Fitting a nanobody to ribosomal protein uS8

How do you cover greasy side chains without stranding the charged groups beside them? That is the problem posed by this largely helical site on uS8, a protein of the bacterial small ribosomal subunit.

Target sequence: MSVVSDPVADMLTRIRNANKMRHKSLSVPASKLKLEITRILKDEGFIREYKYKEDNKQGQLTIFSSWR

Starting nanobody: EVQLLESGGGEVQPGGSLRLSCAASGFTFSRAIMSWYRQAPGKQREWVSTIAYGGISEYAESVKGRFTISRDNAKNTLYLQMSSLRAEDTAVYYCAKLVLPLDPIDGLLDFIYYWGQGTLVTVKP

Here is the predicted structure of the unmutated complex.
């Protein structure tokens, strides 16, 4: 059963794909919810690091993969 | 065992209001990321709203301003307050818990949802 328009699922899928492809990082439009979930992912060791960069919109969230 | 039991669905006139509840058990509710989804007949299940355990929430554009997600950690209950209901809101509404299973060897982030059985909301024509 597919799930439509879920921004958390979209972000998590992008992280999974970046790890699978051995990409160093990915960027998504930020939100408070995405930042909170990303912090949890870092604290649990699923990602290496993240950075938030203010822009003229909602901001940019860059997530650094923890692939080996 | 994770259990999610939705209630509060029913029939309502356009412009009306309903409050959905989801009784949760089998996990530490206060540390869970919880969502509401809905599925209209013949359509794919679509995201409605998500709330993190710090209280930060987001909404699908189609419901923003009309629906409010909330949680009561003392009662292990997730809520969806719906107002200004429209015919297109007719659907089965599902409570969902996000689970973040990870394969640490590959660093792949895989995730799943636990779903409730759903509660039907019908907005009369």
């Amino acid at each position: 059963m597919s799930v439509v328009s879920d921004p958390v699922a979209d972000m998590l899928t992008r992280i999974r794909n970046a790890n699978k492809m051995r990409h160093k990082s990915l960027s998504v439009p930020a939100s408070k919810l995405k930042l909170e979930i990303t912090r949890i992912l870092k604290d649990e060791g699923f990602i290496r690091e993240y950075k938030y960069k203010e822009d003229n919109k909602q901001g940019q969230l860059t997530i650094f993969s923890s692939w080996r | 065992e994770v259990q999610l039991l939705e209630s509060g669905g029913g029939e309502v006139q356009p412009g009306g209001s309903l409050r959905l509840s989801c009784a949760a058990s089998g996990f530490t509710f206060s540390r869970a990321i919880m969502s509401w989804y809905r599925q209209a007949p013949g359509k794919q299940r679509e995201w409605v709203s998500t709330i993190a355990y710090g209280g930060i929430s987001e909404y699908a554009e189609s419901v923003k301003g009309r629906f409010t997600i909330s949680r009561d950690n003392a009662k292990n209950t997730l809520y969806l307050q719906m107002s200004s209901l429209r015919a297109e809101d007719t659907a089965v509404y599902y409570c969902a818990k996000l689970v973040l299973p990870l394969d640490p060897i590959d660093g792949l982030l895989d995730f799943i949802y636990y779903w409730g059985q759903g509660t039907l909301v019908t907005v009369k024509p």

Nothing here is measured in a lab; every structure and outcome is a computed prediction. Numbering runs sequentially along each chain, not by an antibody scheme. Each design makes one swap in the running best, initially the starting nanobody.

Is binding better after Ala52Ile, in the binder's CDR2 loop, where alanine touches target Glu36?

Result: Not better; predicted binding is about unchanged. Isoleucine also reaches target Leu33 and Ile37, to no evident benefit. Ala52 stays.

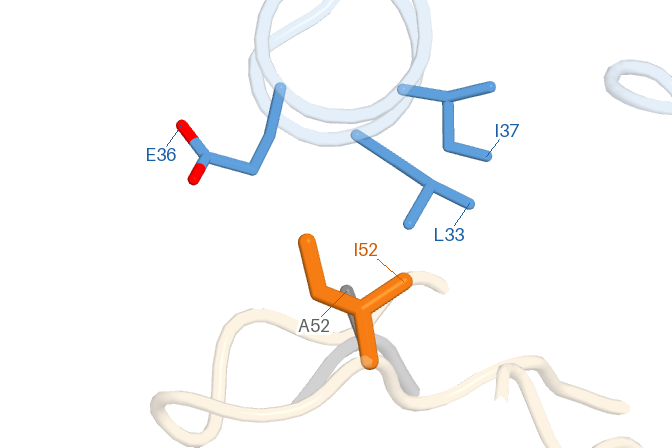
Ala52Ile, with the old side chain in gray, the new in orange, and target Leu33, Glu36 and Ile37 in blue. Here and below, any dashes link polar atoms that lie close in one sampled model; the text goes by what most predictions agree on, which may be fewer bonds.

Leu108His changes a CDR3 residue with no steady target contact. Claim: this design and the running best bind about equally. True or false?

Result: True, as predicted. Histidine finds no steady partner either, which may explain the tie, although binder Leu100 now meets target Leu41. Leu108 stays.

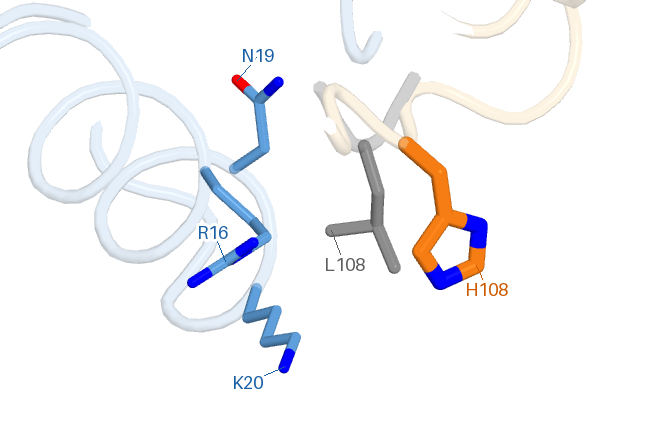
Leu108His near target Arg16, Asn19 and Lys20.

Now Ala52Val, back at the CDR2 alanine beside target Glu36: good idea or bad idea for binding?

Result: Neither, really. Modelled binding holds steady. Valine adds a contact with target Ile37 while binder Ile33 loses its own, perhaps an even trade. Alanine remains.

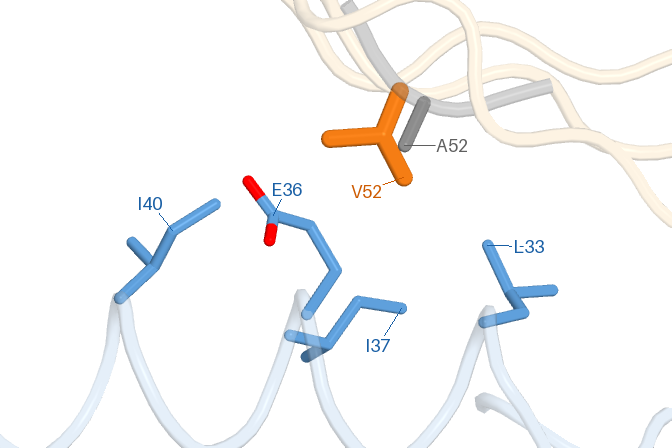
Ala52Val with target Leu33, Glu36, Ile37 and Ile40.

In CDR2, the backbone of Gly54 hydrogen-bonds to target Glu36. Is binding better after Gly54Asn?

Result: Better, yes, in the prediction, and this becomes the running best. Asparagine only grazes Glu36, and binder Gln44, Arg45 and Trp47 lose their contacts with target Val4. The contacts don't explain the gain; replacing a flexible glycine may steady the loop.

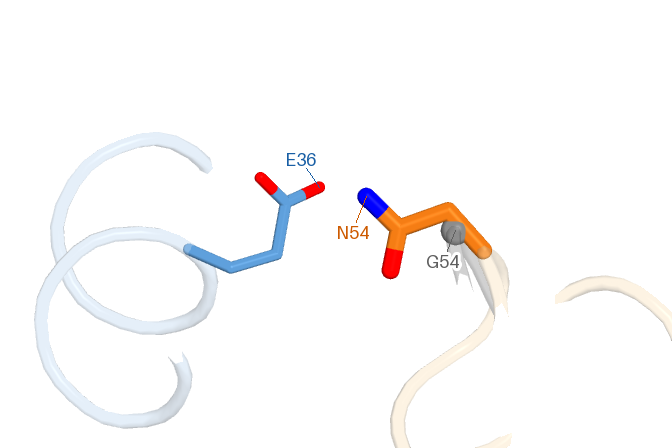
Gly54Asn beside target Glu36.

Leu100Ile reshapes a CDR3 side chain resting against target Leu12. Claim: binding stays about the same. True or false?

Result: True, as modelled. Isoleucine keeps that contact, suggesting that either greasy shape serves. Leu100 stays.

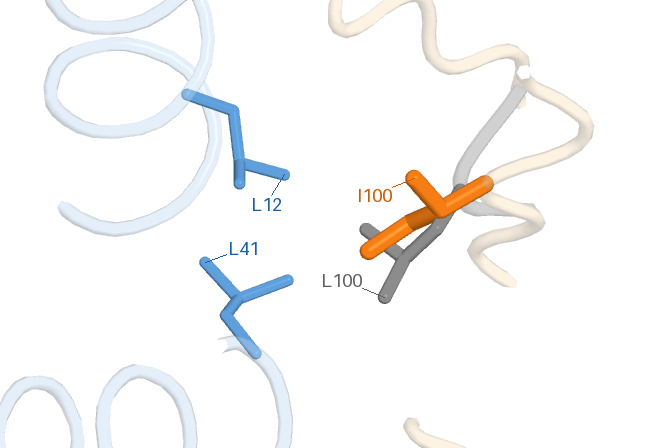
Leu100Ile with target Leu12 and Leu41.

Consider Pro101Tyr, at a CDR3 proline with no lasting hold on the target: good idea or bad idea?

Result: Good idea; predicted affinity rises sharply, and the swap is carried forward. Tyrosine merely brushes target Phe46, but binder Asp103 and Asp106 gain salt bridges to target Arg16, and the backbone of binder Leu108 hydrogen-bonds to it too. Removing proline's constraint plausibly lets the loop gather its negative charges around that arginine.

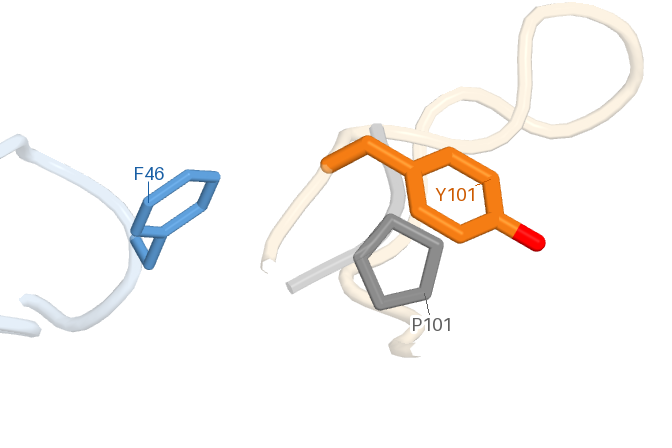
Pro101Tyr beside target Phe46.

Leu102 in CDR3 lies against target Phe46. Is binding better after Leu102Phe?

Result: Not better; the prediction is much the same. Phenylalanine also meets Phe46, apparently doing leucine's job. Binder Leu109 picks up target Ile15, while binder Leu108 loses its bond to target Arg16. Leu102 stays.

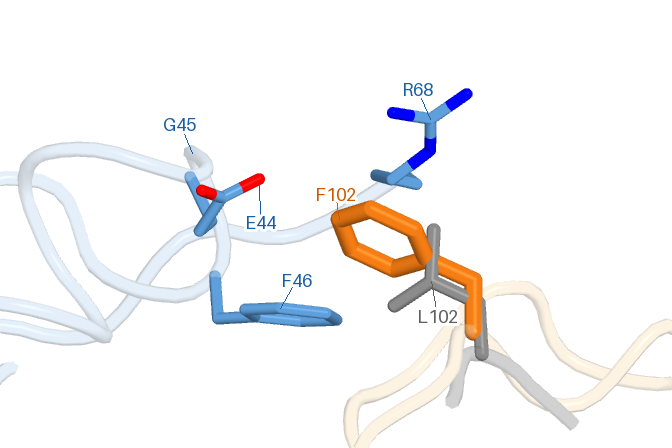
Leu102Phe with target Glu44, Gly45, Phe46 and Arg68.

Glu58Phe replaces a CDR2 glutamate that hydrogen-bonds to target Ser31 and leans on target Leu33. Claim: this design binds about as well as the running best. True or false?

Result: False; it is predicted to bind far worse, so Glu58 stays. The ring touches target Lys32, Leu33 and Glu36 but cannot hydrogen-bond to Ser31. Among other shifts, binder Arg31 gains a salt bridge to target Glu44, while binder Trp47 leaves target Ser5 and Asp6. Trading a polar anchor for bulk seems to unseat the nanobody.

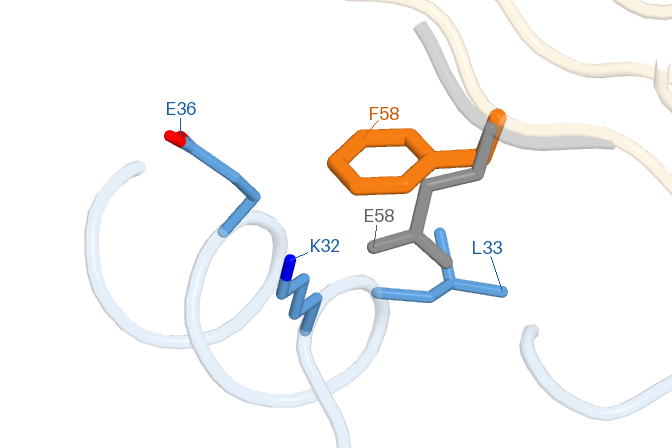
Glu58Phe, with the old binder laid onto the new pose, near target Lys32, Leu33 and Glu36.

How about Ile33Phe, where CDR1 touches target Ile37: good idea or bad idea?

Result: Neither. Computed binding barely moves, although the ring spans target Leu33, Glu36, Ile37 and Ile40. Touching more residues need not mean fitting better. Ile33 stays.

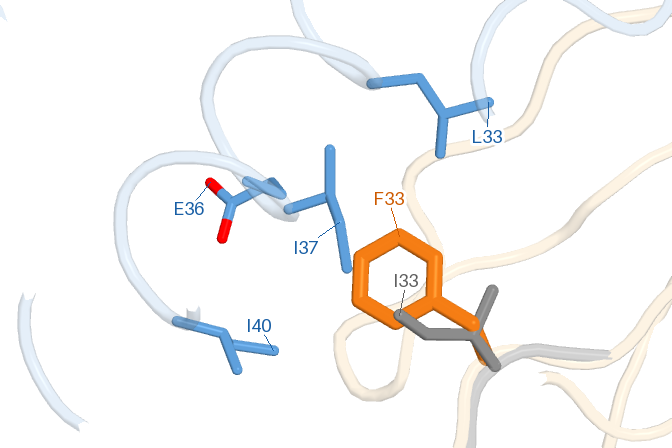
Ile33Phe with target Leu33, Glu36, Ile37 and Ile40.

Phe111 in CDR3 sits against target Ala9 and Leu12. Is binding better after Phe111Val?

Result: No. Predicted binding is far worse, and Phe111 stays. Valine keeps Leu12 but misses Ala9. Binder Leu98, Ile56 and Asp103 lose target Leu12, Leu33 and Arg16 respectively, and new framework contacts with target Val3 and Val4 do not compensate. The ring probably fills a hydrophobic space that valine cannot.

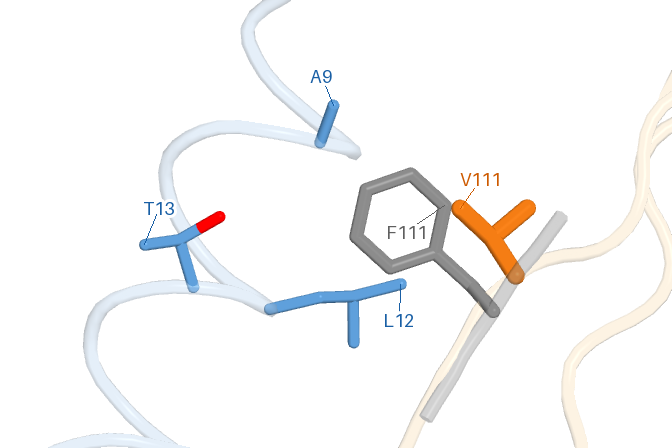
Phe111Val with target Ala9, Leu12 and Thr13.

Tyr53Phe removes the hydroxyl from a CDR2 residue that hydrogen-bonds to target Glu36 and Arg39 and touches target Ile40. Claim: binding is about equal. True or false?

Result: True, by the prediction. Only the Ile40 contact survives, so those hydrogen bonds seem to add little, perhaps because water can replace them. The swap is set aside.

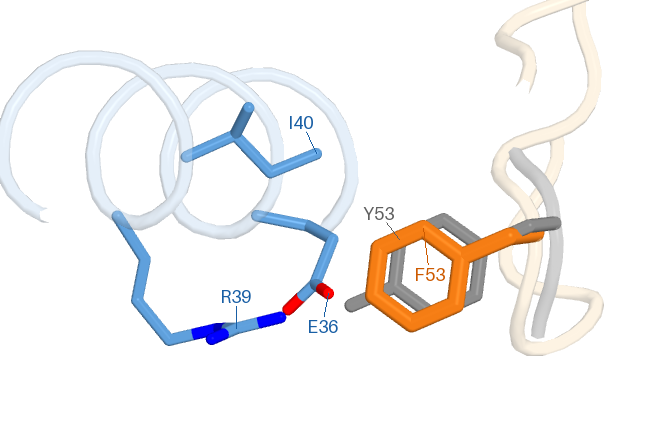
Tyr53Phe with target Glu36, Arg39 and Ile40.

By now, CDR3's Leu108 touches target Asn19 and Lys20, and its backbone hydrogen-bonds to target Arg16. Leu108Gly: good idea or bad idea?

Result: Neither, really. Expected affinity holds, and Leu108 stays. Glycine skims target Asn19 and Ser66. Binder Asp103, Asp106 and Leu109 release Arg16, but Asp106 pairs with Lys20 and Leu109 meets target Ile15. As with histidine, the leucine side chain looks dispensable, here perhaps because the loop finds other partners.

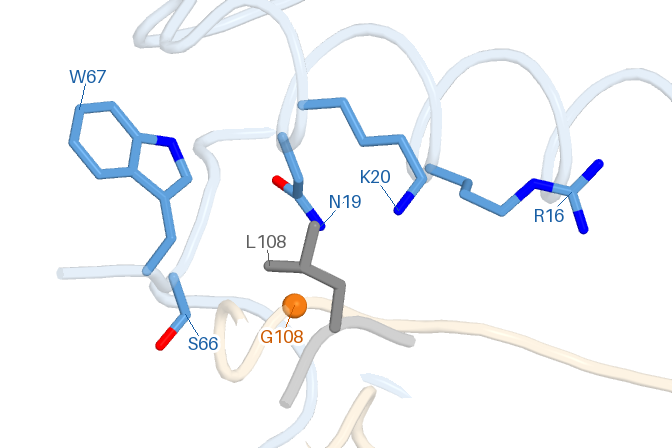
Leu108Gly with target Arg16, Asn19, Lys20, Ser66 and Trp67.

Is binding better after Asn54Thr, at the CDR2 asparagine that lightly touches target Glu36?

Result: Not better; about level in the prediction. Threonine nestles against Glu36 and hydrogen-bonds to it, while binder Tyr53 loses its bond to target Arg39. Either small polar residue may restrain the loop more than glycine does. Asn54 stays.

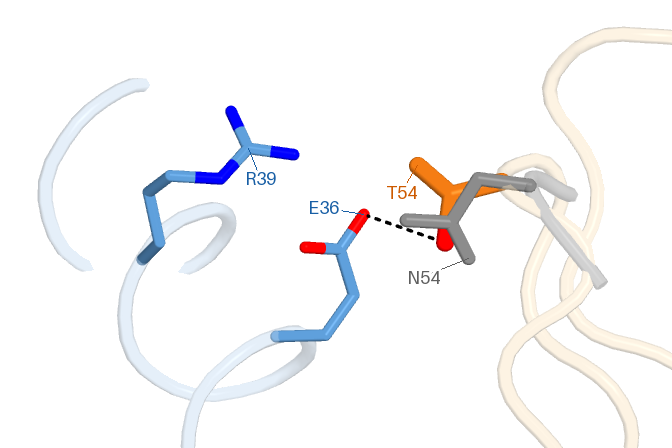
Asn54Thr with target Glu36 and Arg39.

Tyr53Pro replaces the CDR2 tyrosine that engages target Glu36, Arg39 and Ile40. Claim: this design and the running best bind about equally. True or false?

Result: False; it is predicted to bind better and becomes the running best. Proline keeps only Ile40, which binder Ile33 now reaches too, and binder Arg31 gains a salt bridge to target Glu44. Since phenylalanine changes little here, proline's compactness or rigidity may be what lets neighboring CDR1 settle in.

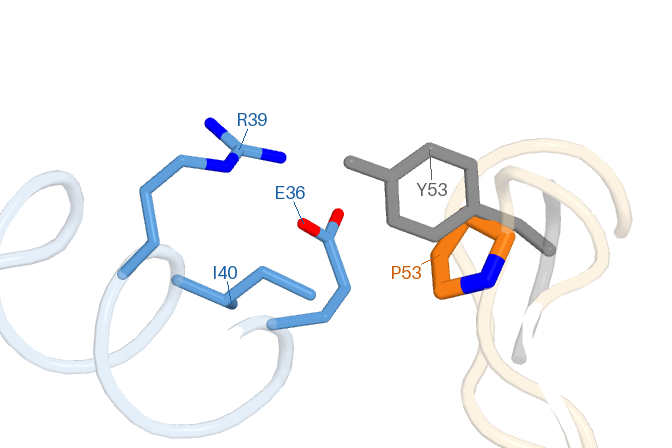
Tyr53Pro with target Glu36, Arg39 and Ile40.

Take Leu102Arg, which puts a charge where CDR3 meets target Phe46: good idea or bad idea?

Result: Neither; modelled binding holds steady. Arginine still touches Phe46, probably through its hydrocarbon stem, and adds a hydrogen bond to the backbone of target Gly45. Leu102 stays.

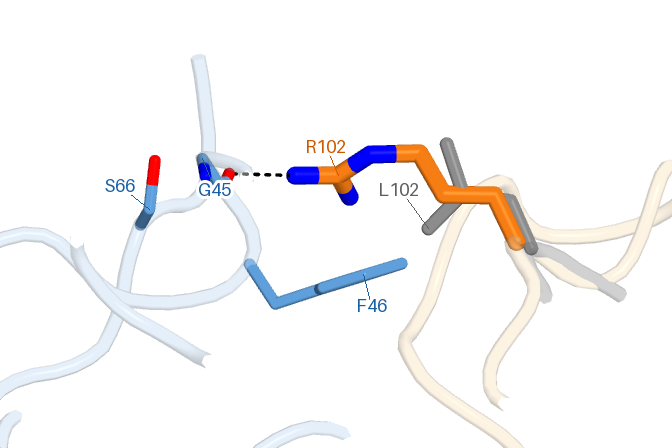
Leu102Arg with target Gly45, Phe46 and Ser66.

Is binding better after Leu102Tyr, at the same leucine beside target Phe46?

Result: Not better; predicted affinity is about the same. Tyrosine touches target Phe46 and Arg68 and hydrogen-bonds to the backbone of target Gly45. Covering Phe46 may be all this position needs to do. Leucine remains.

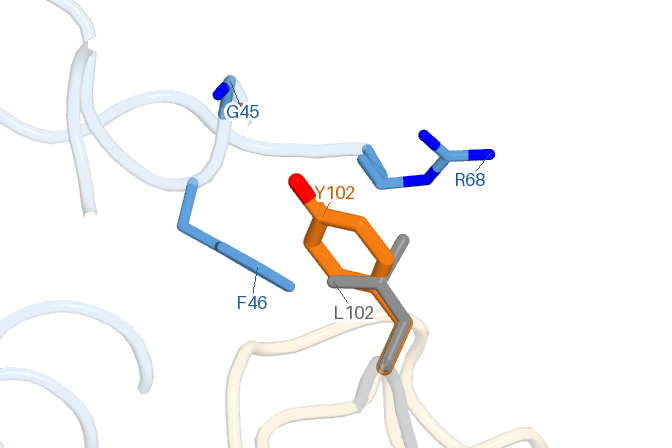
Leu102Tyr with target Gly45, Phe46 and Arg68.

The best design overall is Tyr53Pro/Gly54Asn/Pro101Tyr, predicted to bind far better than the start.

Final sequence: EVQLLESGGGEVQPGGSLRLSCAASGFTFSRAIMSWYRQAPGKQREWVSTIAPNGISEYAESVKGRFTISRDNAKNTLYLQMSSLRAEDTAVYYCAKLVLYLDPIDGLLDFIYYWGQGTLVTVKP

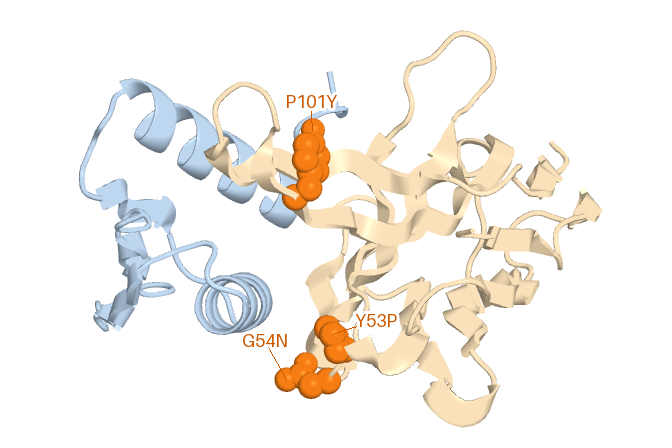
The final complex, with the target in pale blue, the binder in pale orange and the changed side chains as orange spheres.

So what does this target want? The predictions favor a hydrophobic CDR3 surface, with a large ring at binder position 111 over target Ala9 and Leu12, and leucines at 98, 100 and 109 covering target Leu12, Leu41 and Phe46. Alongside it, binder Asp103, Asp106 and Asp110 surround target Arg16, with tyrosine favored over proline at binder position 101.

In CDR2, they favor glutamate at 58 bonding to target Ser31, proline at 53 against target Ile40, and a small polar residue at 54 beside target Glu36. Binder Tyr37 and Tyr113 hydrogen-bond to target Asp6 with binder Trp47 alongside, though no swap tests these three.

The predictions argue against shrinking binder Phe111 to valine or replacing binder Glu58 with a greasy ring. They show no clear reward for extra bulk at binder positions 33, 52 or 102. The computed gains all come from changing a glycine or adding or removing a proline, which suggests that loop shape deserves as much attention here as direct contact.